# Refining a minibinder against an actinomycete oxidoreductase

The target was a short-chain dehydrogenase/reductase family oxidoreductase from Actinomycetes.

Target sequence: MSSVLITGASKGIGRAIAVELAGRGHRVVATARQPETLADLDVDQRLRLDVTDQDSVDRAVEAAGSIDVLVSNAGATLRAPLESVPLSEVEKLFQLNTFGALRVAQAVLPAMRRVRLAVVQRLGQEGFVSDRSPRHR

Starting minibinder: MSEEEFKEILKVIIKNLSDKIKDKMADEIVEEAMKKLEDNKNVVVIIKKDGSVEIIPGEGDPPYIQIIIED

The predicted pose of the binder on its target:
């Protein structure tokens, strides 16, 4: 029995992968920051996992047990003018998209002795999309 | 986890990442990625917005397959 941990499983691609893998008989551990968003998902486990919170990551990985595949799908996008975007909001994006993915991978990897990890990563996953130059758009 | 189970999981992931990747193409991507994994430690699968796919050697240890989506 193959076990798959999915971050950001409440909607979109993460949810679609969770539903299909569970339907094929794989053990799916679906995770989200707000686990109530997973309540209607027919999977083996539904766990709270906030990728920006190391204690949350550690508890979720411990509860999930043995994991063969990680689908690291959690992330967000911020669209804002470059000249006015608060740097604190950009920092939150890096904490979520870049460091969050790394936290989960590092928590899962030590237990993966014999199994290959499939990590899903979006190019440009930093999440910041600048509205263009004020002089010309 | 058996190799066949891993291939099935990879195929599901890949097909869900792009609606332009159909069943036969997904099989070909998975087969090529697994073959390269046998020859290399790690493999990177790059799925482009137009649905084309590039499979290149990856870095790092332990052996794994990384899938990158270009939006």
């Amino acid at each position: 029995m193959s076990s798959v941990l999915i971050t950001g499983a409440s909607k979109g691609i993460g949810r679609a992968i969770a539903v299909e893998l569970a339907g094929r008989g794989h053990r799916v551990v679906a995770t989200a920051r707000q686990p109530e968003t997973l309540a209607d998902l027919d999977v083996d486990q539904r766990l709270r996992l906030d990728v920006t919170d190391q204690d949350s990551v550690d508890r979720a990985v411990e509860a999930a047990g043995s994991i063969d595949v990680l689908v690291s799908n959690a992330g967000a996008t911020l669209r804002a003018p470059l000249e006015s975007v608060p740097l604190s909001e950009v920092e939150k994006l890096f904490q979520l998209n870049t460091f969050g993915a790394l936290r989960v991978a590092q928590a899962v990897l030590p237990a993966m002795r014999r199994v290959r990890l499939a990590v899903v990563q979006r190019l440009g996953q930093e999440g910041f999309v600048s509205d263009r130059s004020p002089r010309h758009r | 986890m058996s190799e066949e189970e891993f291939k099935e999981i990879l195929k599901v992931i890949i097909k869900n990442l792009s609606d332009k990747i159909k069943d036969k193409m997904a099989d070909e991507i998975v087969e090529e990625a697994m073959k390269k994994l046998e020859d290399n430690k790690n493999v990177v699968v790059i799925i482009k917005k137009d649905g084309s796919v590039e499979i290149i050697p990856g870095e790092g240890d332990p052996p794994y397959i990384q899938i990158i989506i270009e939006d």

All structures and binding outcomes described here were predicted by computation, and none was measured in an assay.

## Design 1

With p.Met1Leu/p.Ile69Phe/p.Glu70Asn, predicted binding was essentially unchanged, and the starting binder remained the current lead. In the binder's third strand, Phe69 kept the backbone hydrogen bonds to target Gln121 and Leu123 and added packing against target Ile13 and Val120. However, Asn70 largely withdrew from target Leu123, while at the binder's N-terminus Leu1 exchanged target Ser2 for Arg116. Gains and losses may have cancelled.

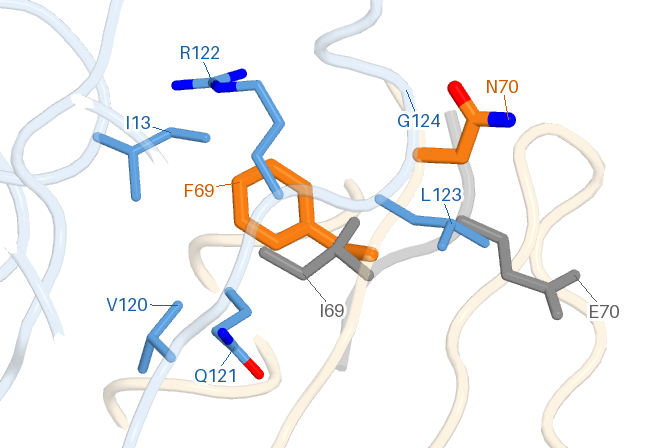
Binder changes p.Ile69Phe/p.Glu70Asn near target Ile13, Val120 and Leu123, with old side chains gray, new ones orange and target residues blue. These views use one predicted model apiece and draw its polar contacts as dashes; the description keeps to bonds found in a majority of the models.

## Design 2

The combination p.Phe6Tyr/p.Ile9Gln/p.Asp71Ala ranked far lower and was dropped. Ile9, in the binder's first helix, had nestled among target Val4, Leu21, His26 and Val69. Glutamine hydrogen-bonded to His26 but lost Val69. Binder Tyr6 kept phenylalanine's partners, and Ala71 gained a backbone hydrogen bond to target Leu123. A polar amide in a mostly hydrophobic pocket was a plausible cause, though it was not tested alone.

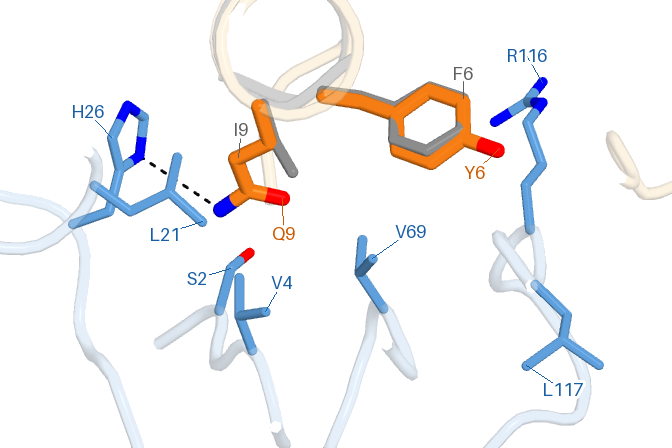
Binder changes p.Phe6Tyr/p.Ile9Gln beside target Val4, Leu21, His26 and Val69.

## Design 3

On its own, p.Glu70Gln ranked level with the current lead and was not kept. Removing the charge near the end of the binder's third strand loosened the contact with target Leu123, which suggested that this contact mattered little.

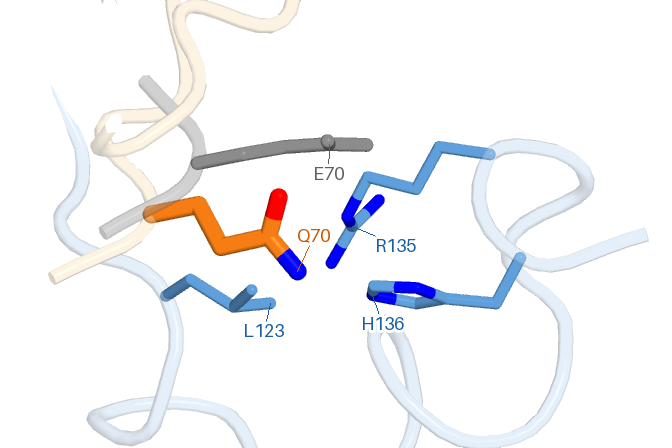
Binder change p.Glu70Gln with target Leu123, Arg135 and His136.

## Design 4

Predicted binding held steady with p.Asp71Asn, so the current lead stayed. The binder's terminal aspartate had only grazed target Arg122 and Leu123, and asparagine rested against target Glu126 instead. The chain end appeared to accept either a charged or a neutral group.

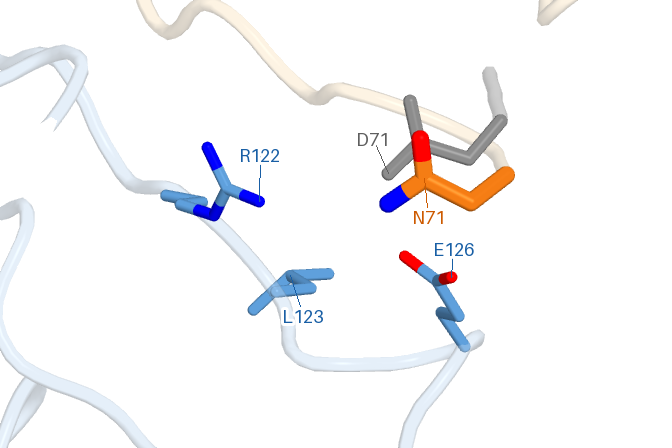
Binder change p.Asp71Asn near target Arg122, Leu123 and Glu126.

## Design 5

The changes p.Asn16Gln/p.Ile65Leu/p.Ile68Glu produced a better predicted binder, which became the current lead. In the binder's first helix, the longer Gln16 gave up asparagine's hydrogen bond to target Glu20 but lay against target Ala16 as well as Ile17. In the third strand, Leu65 preserved the backbone pairing with target Leu117 and Val119 and added packing on Ala118. Binder Glu68 touched target Leu123, as isoleucine had. Broader nonpolar contact may have helped, but no single change could be credited.

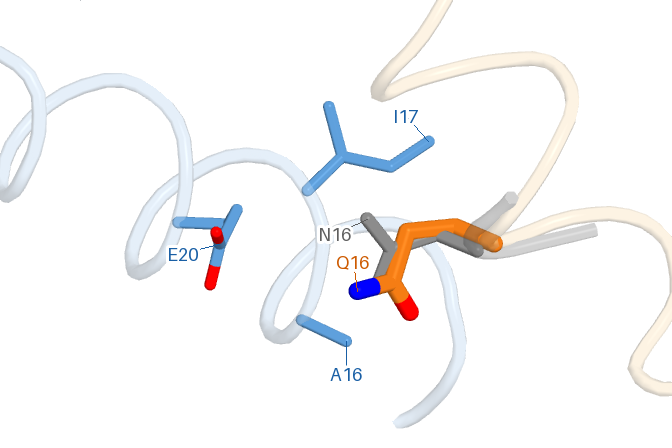
Binder change p.Asn16Gln beside target Ala16, Ile17 and Glu20.

## Design 6

Introducing p.Tyr64Ala was computed to be unfavorable, and the change was discarded. In the loop preceding the binder's third strand, the tyrosine ring had leaned on target Leu117. Alanine lost that contact and merely brushed target Arg116, probably leaving a hydrophobic surface uncovered.

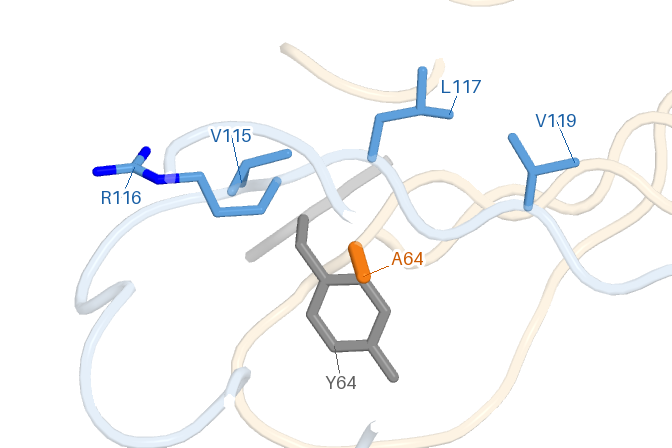
Binder change p.Tyr64Ala near target Arg116, Leu117 and Val119.

## Design 7

The design carrying p.Gln66Lys was about as likely to bind as the current lead, by the model, and did not replace it. Lysine in the binder's third strand settled against target Val119, which glutamine had scarcely reached. The extra contact brought no evident benefit.

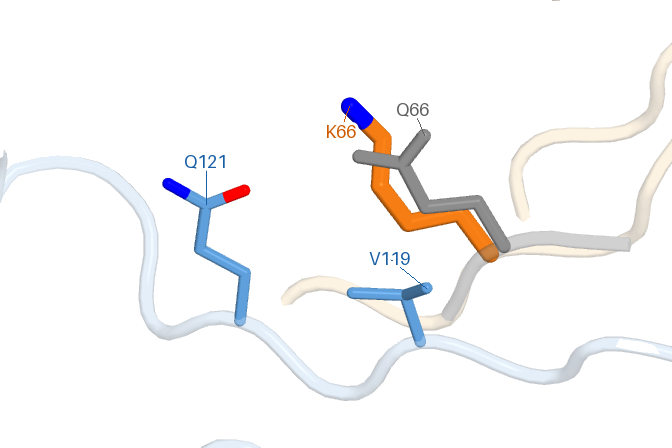
Binder change p.Gln66Lys beside target Val119 and Gln121.

## Design 8

Together, p.Asn42Ser/p.Glu68Thr/p.Asp71Asn left predicted binding unchanged and were not carried forward. Binder loop position 42 had no lasting contact with the target in either form, and position 71 stayed peripheral. Thr68 met target Leu123 just as glutamate and isoleucine had, suggesting a permissive strand position.

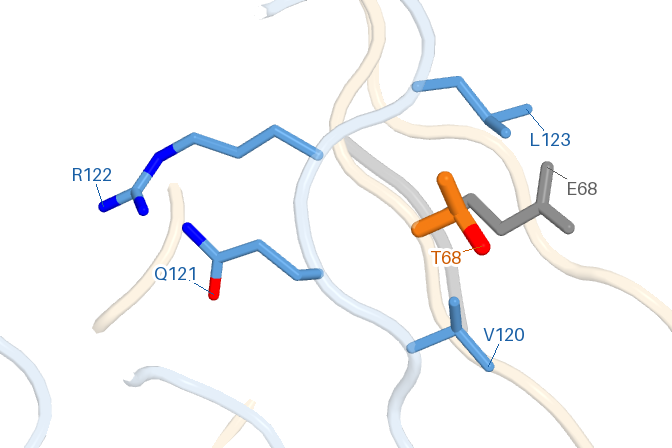
Binder change p.Glu68Thr alongside target Val120, Gln121, Arg122 and Leu123.

## Design 9

With p.Glu3Asp/p.Glu8Lys/p.Gln16Asp, the binder was much less likely to bind, by the model, and all three changes were rejected. No reliable bound arrangement emerged, so only the old contacts offered clues. In the binder's first helix, Glu3 had skimmed target Arg116, Glu8 had formed a salt bridge with target Arg24, and Gln16 had covered target Ala16 and Ile17. Lys8 might have repelled Arg24, and Asp16 would have put a negative charge near target Glu20, but these effects could not be separated.

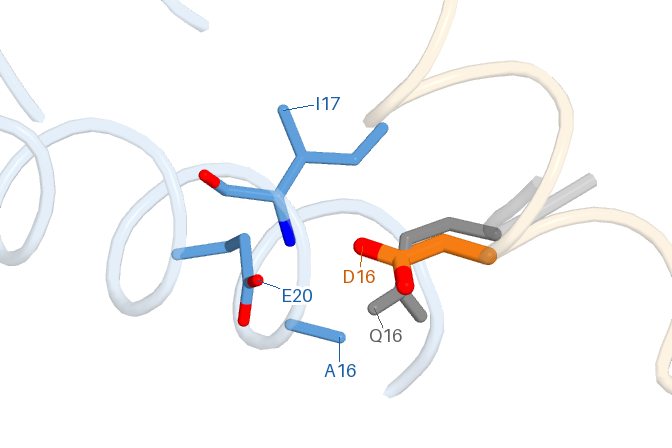
Binder change p.Gln16Asp with target Ala16, Ile17 and Glu20.

## Design 10

The single change p.Pro62Ile ranked lower and was set aside. Proline, in the loop before the binder's third strand, had rested on target Arg113, whereas isoleucine contacted target Leu109. Farther away, binder Ile9 lost target Val4. Proline restricts the backbone, so removing it may have altered how the whole binder sat.

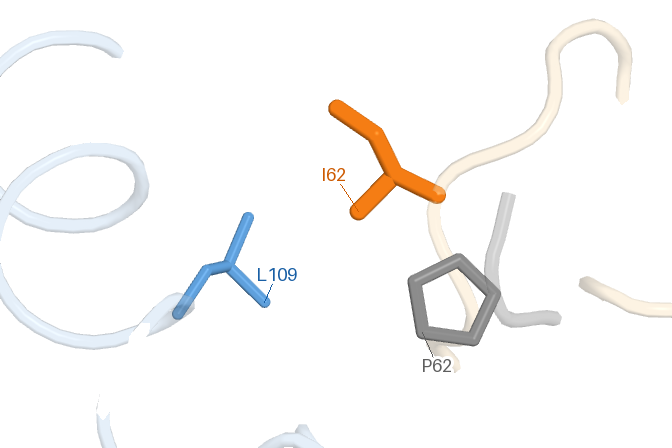
Binder change p.Pro62Ile near target Leu109, with the old binder overlaid on the new pose.

## Design 11

Predicted binding was reduced by p.Pro62Glu, and the current lead kept its proline. Glutamate found no stable partner, despite nearby target arginines, and binder Ile9 again lost target Val4. Since a hydrophobic and a charged replacement both ranked lower, proline's shape seemed the likeliest reason for the preference.

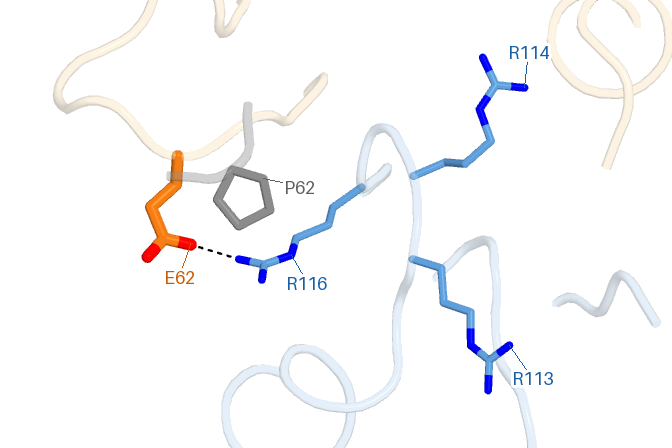
Binder change p.Pro62Glu near target Arg113, Arg114 and Arg116.

## Design 12

A much poorer predicted binder resulted from p.Ile9Phe, which was not retained. The complex could not be modelled with confidence, leaving no new contacts to interpret. The rigid ring may have been a poor fit for the space that isoleucine filled among target Val4, Leu21, His26 and Val69.

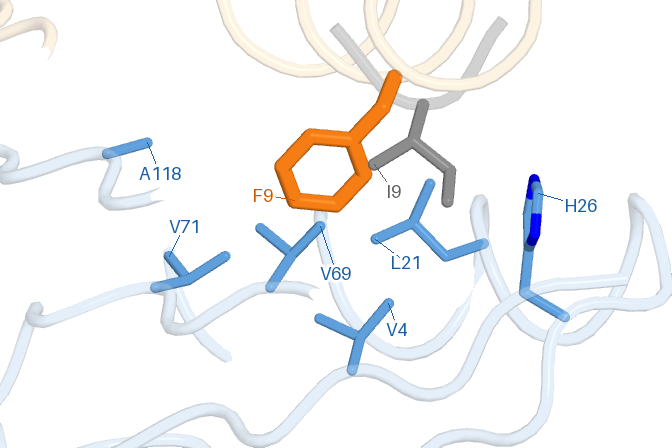
Binder change p.Ile9Phe among target Val4, Leu21, His26 and Val69.

## Design 13

The change p.Ile9Leu ranked far below the current lead and was dropped. Leucine still touched target His26 and Val69 but lost Val4 and Leu21, and neighboring binder Glu8 lost its hydrogen bond to His26. Leucine matches isoleucine in size and is similarly hydrophobic, so the position of the branch appeared to matter.

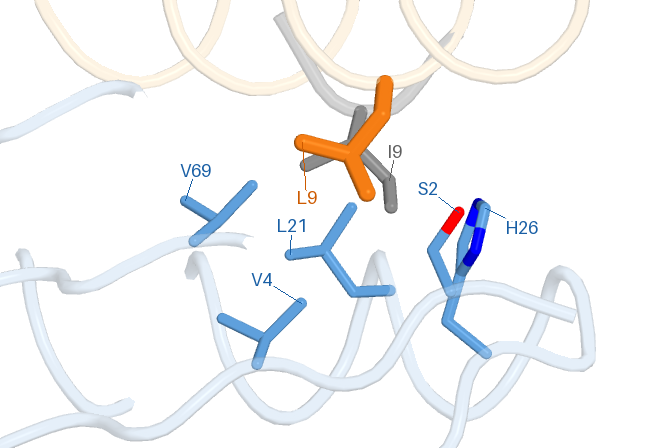
Binder change p.Ile9Leu among target Val4, Leu21, His26 and Val69.

## Design 14

The model computed p.Ile9Met to be strongly unfavorable, so isoleucine stayed. Methionine kept target Leu21, His26 and Val69 but reached Ser2 in place of Val4, and the hydrogen bond from binder Glu8 to His26 disappeared again. None of the replacements tried here reproduced isoleucine's full set of partners, pointing to a pocket suited to its compact, beta-branched shape.

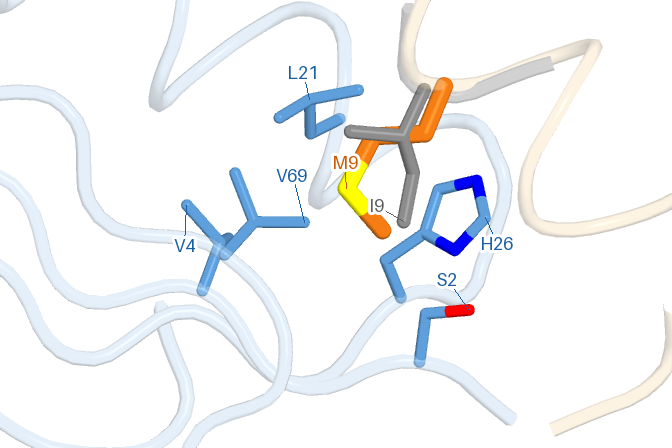
Binder change p.Ile9Met with target Ser2, Val4, Leu21, His26 and Val69.

## Design 15

With p.Ile69Tyr, predicted binding improved, and this design became the current lead. Isoleucine had mainly contributed backbone hydrogen bonds to target Gln121 and Leu123. Tyrosine kept them, packed against target Ile13, Val120, Gln121 and Arg122, and hydrogen-bonded to target Asn73. Binder Met1 and Glu5 also gained hydrogen bonds to the target. Phenylalanine had packed similarly in design 1 without a net gain, so the hydroxyl may have been decisive, although the other changes in that design clouded the comparison.

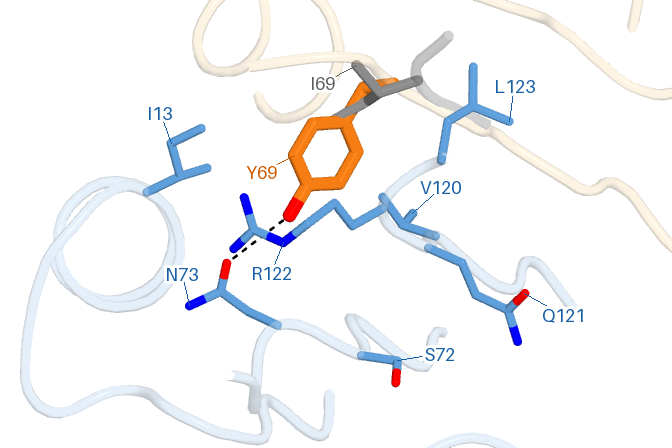
Binder change p.Ile69Tyr among target Ile13, Asn73, Val120 and Arg122.

## Design 16

Predicted binding fell sharply with p.Glu5Gly/p.Glu8Asp/p.Leu65Ser, and the set was rejected. No trustworthy pose was obtained. Previously, binder Glu5 had hydrogen-bonded to target His26, Glu8 had paired with target Arg24, and Leu65 had packed on target Ala118. Glycine could have weakened the helix, aspartate might have fallen short of Arg24, and serine offered little nonpolar surface. Any of these could have contributed.

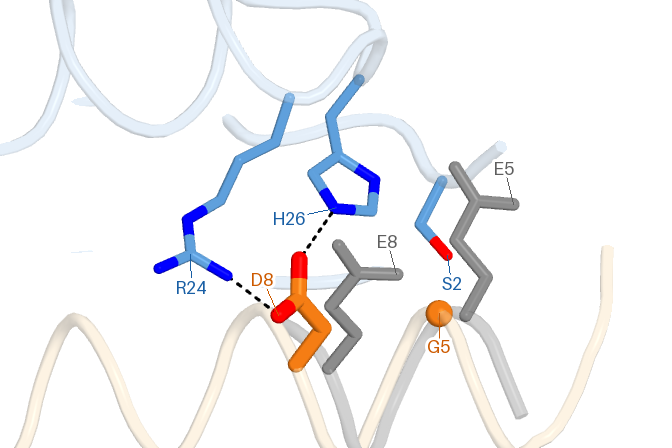
Binder changes p.Glu5Gly/p.Glu8Asp near target Ser2, Arg24 and His26.

## Design 17

The design with p.Glu5Asp/p.Val12Tyr/p.Gln66Ile was a poorer predicted binder and did not displace the current lead. In the binder's first helix, the shorter Asp5 lost the hydrogen bond to target His26. Tyr12 hydrogen-bonded to target Arg24 but gave up valine's packing on target Leu21, and the salt bridge between binder Glu8 and Arg24 vanished. Binder Ile66 made only glancing contact. The helix seemed less well seated, though no change was isolated.

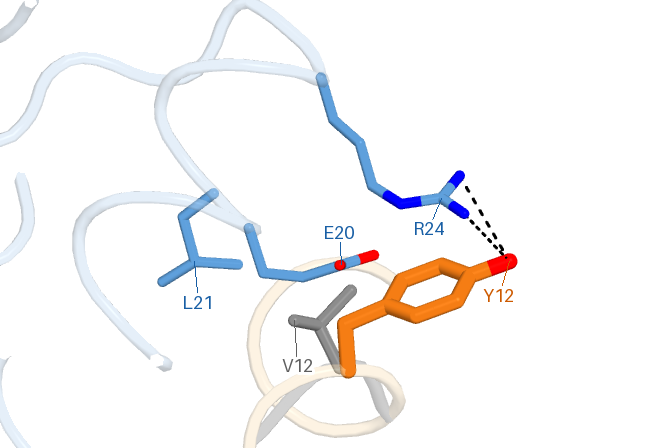
Binder change p.Val12Tyr beside target Glu20, Leu21 and Arg24.

## The best design and what the predictions favored

Design 15 was the best overall. Carrying p.Asn16Gln/p.Ile65Leu/p.Ile68Glu/p.Ile69Tyr, it ranked far higher than the starting binder, and its interface was predicted with confidence.

Final minibinder: MSEEEFKEILKVIIKQLSDKIKDKMADEIVEEAMKKLEDNKNVVVIIKKDGSVEIIPGEGDPPYLQIEYED

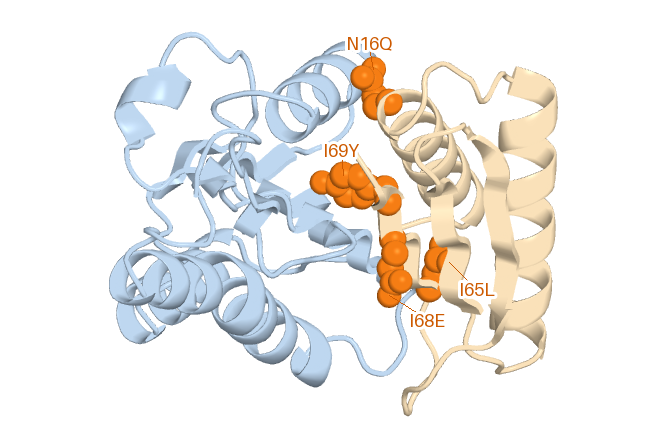
The final complex, with the target pale blue, the binder pale orange and side chains that differ from the start as orange spheres.

The predictions favored a binder that paired one strand with target Leu117 to Leu123 and laid a helix across target Ile17, Leu21 and Val69. On the strand, binder positions 65, 67 and 69 supplied the backbone hydrogen bonds. Tyrosine was preferred at 69, where it covered hydrophobic residues and reached target Asn73. Just before the strand, the model favored a rigid proline at 62 and the ring of Tyr64 against target Leu117.

On the helix, the clearest preference was for isoleucine at binder position 9, flanked by nonpolar Phe6, Val12 and Ile13. Long acidic side chains at 5 and 8 suited target His26 and Arg24, although that evidence came from combined changes, as did the support for binder Gln16 and Leu65. Binder positions 42, 66, 68, 70 and 71 appeared tolerant. The predictions argued against reshaping Ile9, replacing Pro62 or trimming Tyr64 and, less certainly, against enlarging Val12, shortening the helix's glutamates or reversing the charge of Glu8.